Engineer: The target is a PQQ-binding-like beta-propeller repeat protein from Halomicroarcula sp. S3CR25-11, possibly just one domain of it.

Target sequence: MDTQRGESTVRSEVDLAAFPPMVMDGYVYIAGDGGGVYKLGSGAAEKWAVESSANVTAPLAGMVTRGTVYAATADEQVRSLGIEDGEKRWTFETAGGVQSRPAVDDGTVCAGTETGTVHALIEK

Starting minibinder: QEKFAVFIIPLQDSSPPMGFPPNNNPSLKEQIKIIKKIIKVVKKMDPSALPPEIKKLIIDSLEKELKELEAKQ

The two are predicted to dock like this:
């Protein structure tokens, strides 16, 4: 009789991540290679998961003071997601792909596009 | 209701001027606040998104604009 378990399944979401995970305030945020965004707690317990109609194209950025995660997606958008539920707060069309992690500080987001423009988005 | 202001930073020599889009210019007081915030974030941009030599030029231009706006208050 074999009662031994194999490798832990907790590595599955991290192993499928398209980019290095973002760690923020004790939580781990993952952009999956299938277009999902995941929030994981201690022991890799899933707190939420949301599906995206377009793949994430750059590492996730986040802002604790605003309670947000920012994702650049293949449909040429920057998306703001709430950290509590993963729900989309707003989107901005960049009119060019974003391939680098957006820079963020206190509600201000800078995203550089492949077409040679930086958009600064200043949240109210 | 506006959720955020937008500020455009072109990275090419012959591109349109850096600034707010047409028809959505914030007040003088708000422009000063916004440009200070943008300077902080531009300094944090990854070299792959904003090469260091271009970053310096952009920061110098933003600081010049900030001084000019502050002189108008």
């Amino acid at each position: 009789m074999d009662t031994q378990r194999g490798e832990s399944t907790v590595r599955s979401e991290v192993d499928l991540a398209a980019f290095p995970p973002m760690v923020m305030d004790g939580y781990v945020y993952i952009a999956g290679d299938g277009g999902g965004v995941y929030k994981l707690g201690s022991g890799a317990a899933e707190k939420w998961a949301v599906e995206s109609s377009a793949n994430v194209t750059a590492p996730l950025a986040g802002m604790v003071t605003r309670g947000t995660v920012y994702a650049a997606t293949a449909d040429e958008q920057v998306r703001s997601l709430g950290i509590e539920d993963g729900e989309k707060r707003w989107t901005f069309e960049t009119a060019g792909g974003v391939q680098s992690r957006p820079a963020v500080d206190d509600g201000t987001v800078c995203a550089g596009t492949e077409t040679g423009t930086v958009h600064a988005l200043i949240e109210k | 209701q506006e959720k955020f202001a937008v500020f455009i930073i072109p990275l090419q020599d012959s591109s349109p001027p850096m600034g707010f889009p047409p028809n959505n210019n914030p007040s003088l007081k708000e422009q000063i606040k916004i440009i200070k915030k943008i300077i902080k974030v531009v300094k944090k941009m990854d070299p792959s998104a904003l090469p260091p030599e271009i970053k310096k030029l952009i920061i110098d231009s933003l600081e010049k604009e900030l001084k000019e706006l502050e002189a108008k208050q």

Analyst: Every structure and binding outcome here is computed, not measured.

Engineer: How does K37R/K44R change binding to the target?

Analyst: It is predicted to erode binding, so the starting design remains the parent. Both changes lie in the binder's first helix. R37 gains hydrogen bonds to target T108 and the D106 backbone, but still faces the like charge of target R66. R44 keeps the salt bridge to target D105 while losing lysine's hydrogen bond to the V104 backbone. Either change could be responsible.

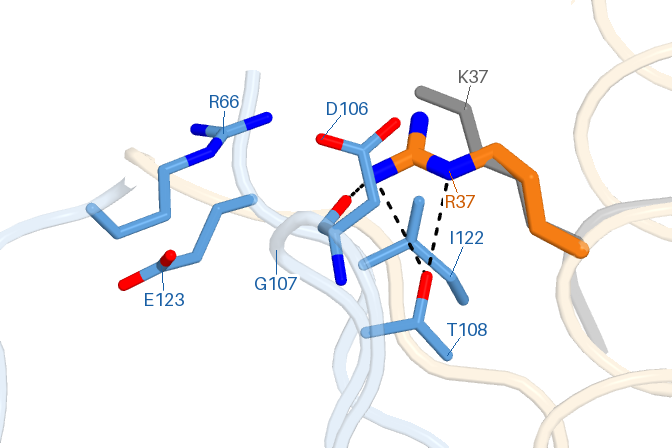
K37R near target R66, D106 and T108, with the old side chain gray, the new one orange and target residues blue. The close-ups each come from a single predicted structure, whose polar contacts are dashed; only those that persist from model to model count as bonds in the text.

Engineer: Does F4W/V6L weaken or strengthen the binder's grip?

Analyst: Neither; the predicted grip is essentially unchanged, and the parent stays. These positions are on the binder strand that pairs with the target's strand around V118 to I122. W4 retains target W90 and L121 but gives up F92, while L6 retains F92 and trades L121 for H119. The larger hydrophobic pair seems to cover much the same patch.

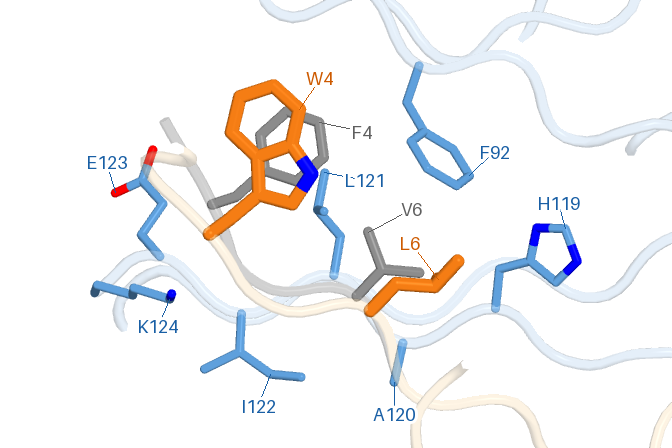
F4W/V6L beside target F92, H119 and L121.

Engineer: Give me a call on K3P/A49Q: keep, cut or indifferent?

Analyst: Keep; predicted binding improves, making this the parent. In the loop before the binder's strand, P3 rests against target W90, where lysine had a backbone hydrogen bond to target K124. Proline rings often sit well on aromatic faces. Binder loop residue A49 only grazed target S100, whereas Q49 hydrogen-bonds to the target R101 backbone. Binder D46 also gains a salt bridge to R101. The credit can't be divided between the changes.

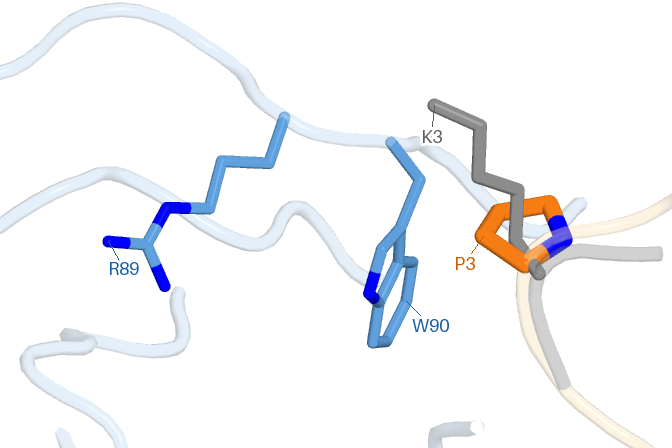
K3P next to target R89 and W90.

Engineer: Claim: F4Y/I38V and the parent bind about equally. True or false?

Analyst: False; the variant is predicted to bind far worse. In this parent, binder F4 lies against target I122 and E123. Y4 keeps those contacts, reaches target K124 and forms a backbone hydrogen bond with I122. In the binder's helix, the shorter V38 still meets target A120. The contacts don't explain so large a drop.

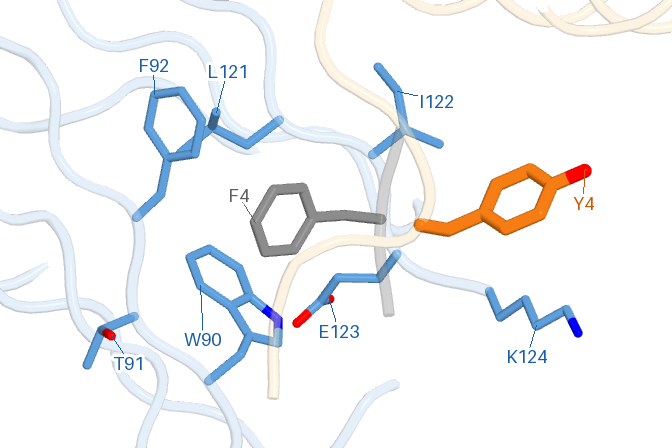
F4Y with target I122, E123 and K124.

Engineer: Would F4M/V6Y bind better or worse than the parent?

Analyst: Worse, by prediction. Binder M4 makes a backbone hydrogen bond with target I122 but loses phenylalanine's packing. Binder V6 nestled against target F92 and L121, while Y6 merely brushes H119, A120 and I122. Tyrosine may be too bulky there. The binder's D46 bridge to target R101 also disappears.

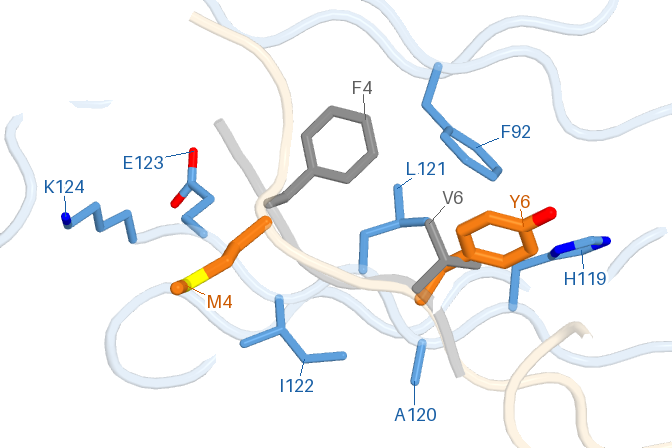
F4M/V6Y among target F92, H119, L121 and I122.

Engineer: What does I8H/L50R do to binding?

Analyst: It lowers predicted binding. Both old residues were peripheral. On the binder's strand, H8 now touches target F92 and hydrogen-bonds to H119. From a binder loop, R50 reaches target G112 and V118 and bonds to the backbones of T113, G116 and T117. But binder L11 loses its backbone bond to G116 and its contact with V118, suggesting that the new contacts displace more useful ones.

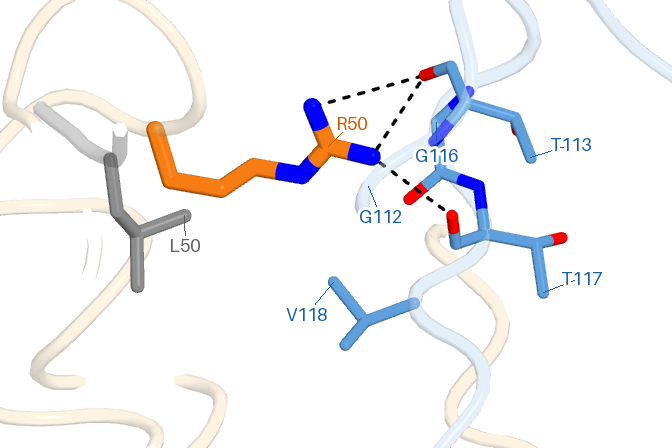
L50R near target G112, T113, G116, T117 and V118.

Engineer: Does I34F/Q49Y tighten or loosen the grip?

Analyst: It loosens the modelled grip greatly. Binder helix residue I34 lay against target I122, but F34 ends up by G112 as the binder settles into a different position. Binder Y49 has no lasting contact to replace glutamine's bond to target R101. The ring at 34 may fit poorly, though both changes remove an interaction.

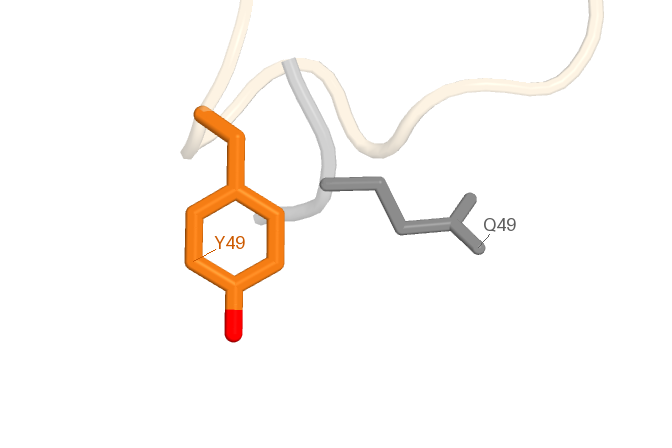
Q49Y with the old binder laid onto the new pose and no target residue near enough to draw.

Engineer: Keep, cut or indifferent on F4M/K44D?

Analyst: Cut; predicted binding falls sharply. Binder M4 contacts target I122 and K124, rather than I122 and E123. Binder D44 forfeits lysine's salt bridge to target D105 and brings a like charge instead. F4M did less harm when paired with V6Y, which points toward the charge reversal without isolating it.

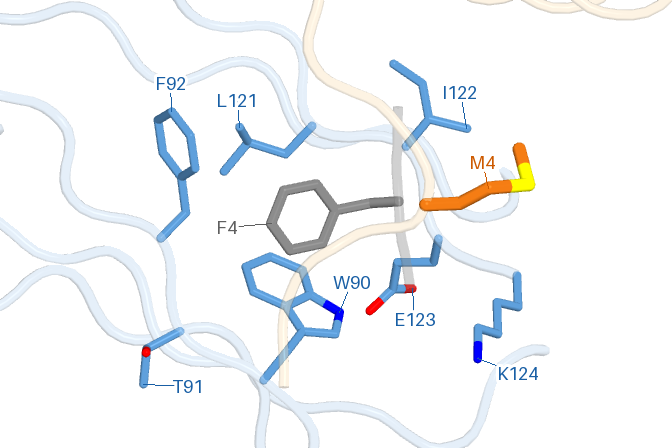
F4M beside target I122, E123 and K124.

Engineer: True or false: F7Y/V41E binds about as well as the parent.

Analyst: False; it is expected to bind much worse. Binder Y7 preserves the strand's backbone bond to target A120 and adds contact with I122. Binder V41 sat against target A103, V104, D105, T108 and C110, and E41 holds none of them as the binder repositions. A carboxylate probably suits this largely uncharged patch badly, especially with D105 at its rim.

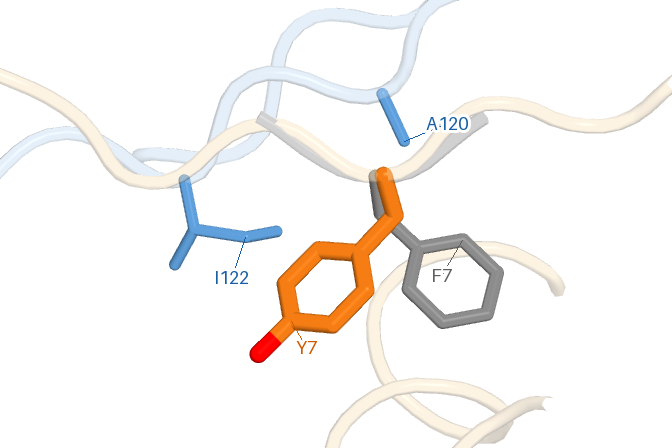
F7Y with target A120 and I122.

Engineer: Is F4L/K37E better or worse than the parent?

Analyst: Far worse in the prediction, which finds no reliable placement for the binder. L4 removes the binder's aromatic ring from beside target I122 and E123. E37 might seem to relieve binder K37's repulsion with target R66, but it also puts an acid near target D106. Without a trustworthy structure, the cause stays open.

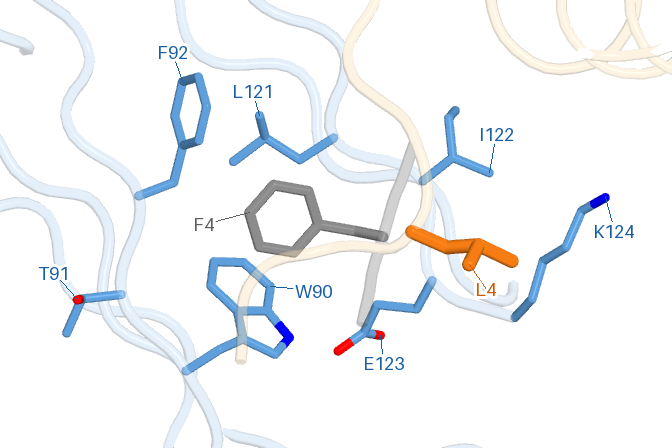
F4L shown with target L121, I122 and E123.

Engineer: How does Q12E/V41D affect binding?

Analyst: It severely erodes predicted binding, and the binder's position becomes uncertain. Binder loop residue Q12 had touched target G116, and binder V41 had covered the patch around target A103 and C110. Both become acidic. Together with V41E, this suggests that burying a negative charge at 41 is costly, although Q12E may contribute.

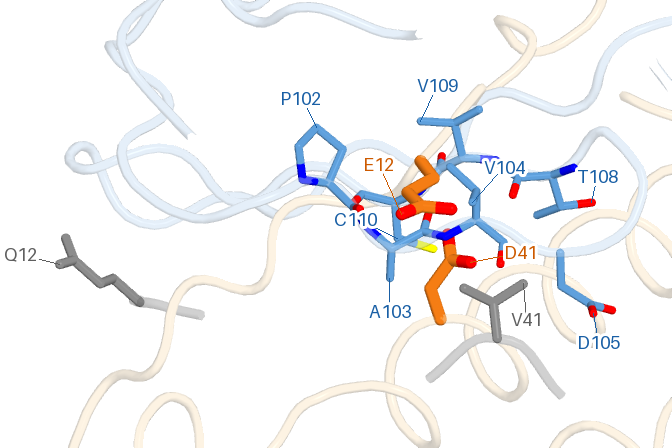
V41D/Q12E laid onto the earlier design's pose, with target A103, V104, D105, T108 and C110.

Engineer: Does V6A/I38T strengthen or weaken the hold?

Analyst: It weakens the predicted hold considerably. Binder A6 still touches target F92 but no longer L121. Binder 38 moves from target A120 to V118 in a rearranged complex, and binder I34 leaves target I122. Shrinking one side chain and making the other polar plausibly leaves too little hydrophobic surface to seat the strand and helix.

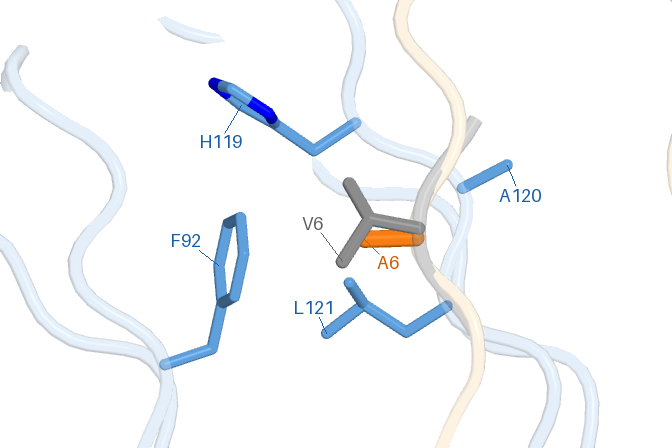
V6A near target F92 and L121.

Engineer: What is your call on E2V/S48F?

Analyst: Cut; computed binding is much poorer. Binder position 2 has no persistent target contact before or after. Binder loop residue S48 skimmed target S100, and F48 finds no partner. Nearby, binder M45 loses target A103, and binder D46 loses its bridge to R101. The ring may disturb that loop, but the size of the loss is hard to explain.

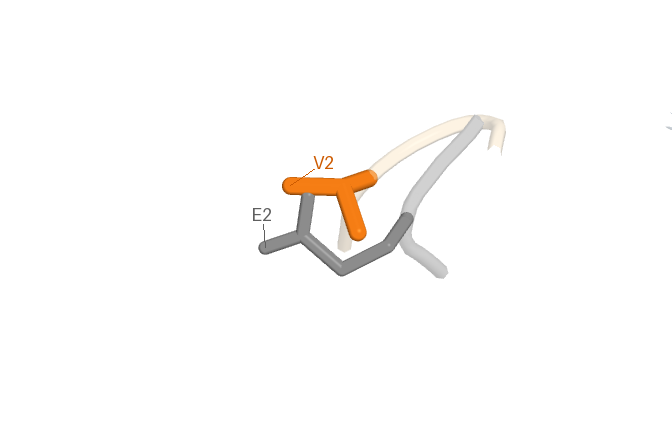
E2V, with no target residue close enough to draw.

Engineer: Claim: F7V/K37R roughly matches the parent. True or false?

Analyst: False; predicted binding is far worse. Binder R37 again bonds to target D106 and T108 while staying near R66. Binder V7 touches target H119 but loses the backbone bond to A120. Binder V6 takes over that bond, and binder I8 pairs with target V118, so the strand has slipped by one residue. Phenylalanine may help hold the register, though K37R was also in an earlier losing pair.

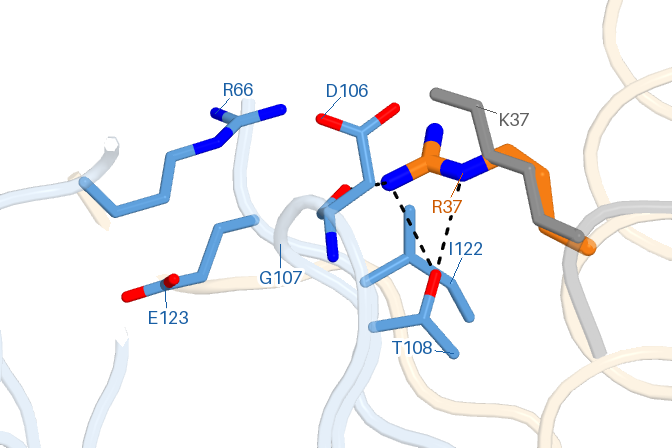
K37R with target R66, D106 and T108.

Engineer: Would Q1S/A5Y bind better or worse?

Analyst: Better, as modelled, and it becomes the parent. Binder Y5 keeps alanine's backbone bond and packing with target I122, and extends to K124, whose long aliphatic stem suits an aromatic ring. Binder S1 just grazes K124, where glutamine had no stable contact, and binder E2 gains a backbone hydrogen bond to it. Tyrosine is the likelier contributor, but it isn't tested alone.

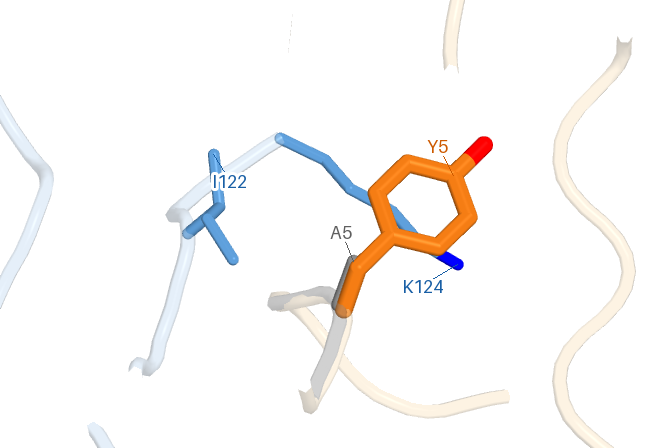
A5Y beside target I122 and K124.

Engineer: What happens to binding with F4I/I34K?

Analyst: Predicted binding drops steeply, with no dependable docking arrangement. In the current parent, binder F4 lies against target W90, F92 and L121, and binder I34 against I122. The variant removes an aromatic ring from one hydrophobic contact and puts a charge into the other. Either could be damaging.

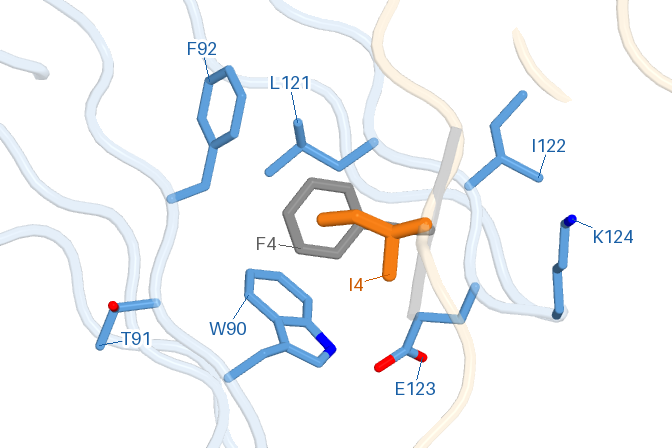
F4I with target W90, F92 and L121.

Engineer: Does I9Y/K40H weaken or strengthen the grip?

Analyst: It weakens the expected grip substantially. Binder Y9 keeps the strand's backbone bond to target V118 but loses isoleucine's packing there, and binder L11 comes away from G116 and V118. In the binder's helix, K40 lay against target D105 and formed a salt bridge, while the mostly neutral H40 offers only a hydrogen bond. Both losses may matter.

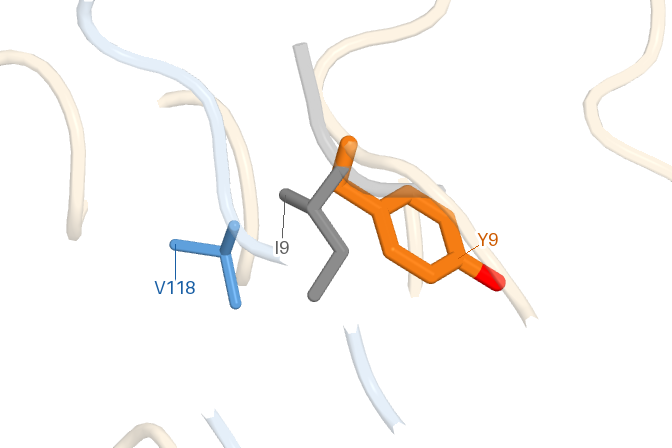
I9Y next to target V118.

Engineer: Keep, cut or indifferent on K40E/Q49K?

Analyst: Cut; predicted binding worsens. Binder E40 loses contact with target D105, as expected of like charges. Binder K49 rests against target S100 instead of bonding to the R101 backbone, and binder D46 loses its bridge to R101. Each new charge matches that of the old partner, which probably works against it.

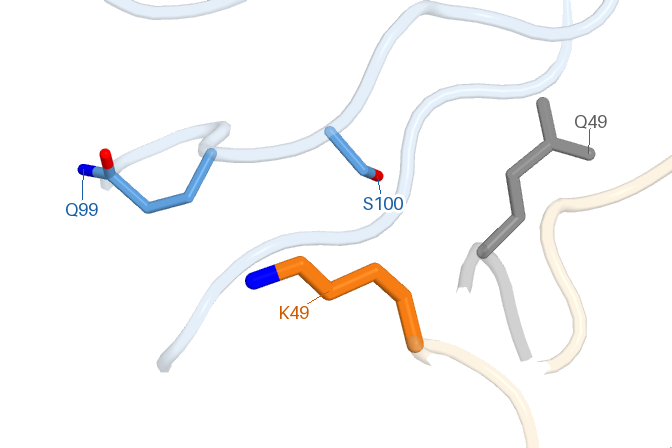
Q49K near target Q99 and S100, with the old binder laid onto the new pose.

Engineer: Which design is best overall?

Analyst: The one carrying Q1S/K3P/A5Y/A49Q. It is predicted to bind far better than the start, with a confidently modelled interface.

Final sequence: SEPFYVFIIPLQDSSPPMGFPPNNNPSLKEQIKIIKKIIKVVKKMDPSQLPPEIKKLIIDSLEKELKELEAKQ

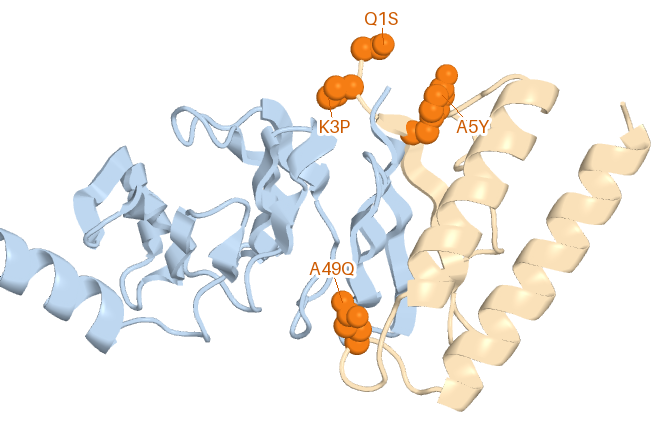
The final complex, with the target pale blue, the binder pale orange and side chains that differ from the start as orange spheres.

Engineer: What does this target want from a binder?

Analyst: The predictions favor a strand held in register, with binder Y5, F7, I9 and L11 bonding through their backbones to target I122, A120, V118 and G116. They favor an aromatic residue at binder 4 and a medium aliphatic one at 6 over target W90, F92 and L121, with P3 against W90 and Y5 reaching K124.

On the binder's helix, they favor aliphatic I34 and I38 over target I122 and A120, a small hydrophobic V41 by target A103 and C110, and lysines at 40 and 44 facing target D105. In the following loop, binder D46 and Q49 suit target R101.

They disfavor acids at binder 40, 41 and 44, smaller or polar replacements in the hydrophobic contacts, and bulky additions that unseat binder L11 or the loop by target R101. Since the changes all came in pairs, these single-position preferences remain inferences.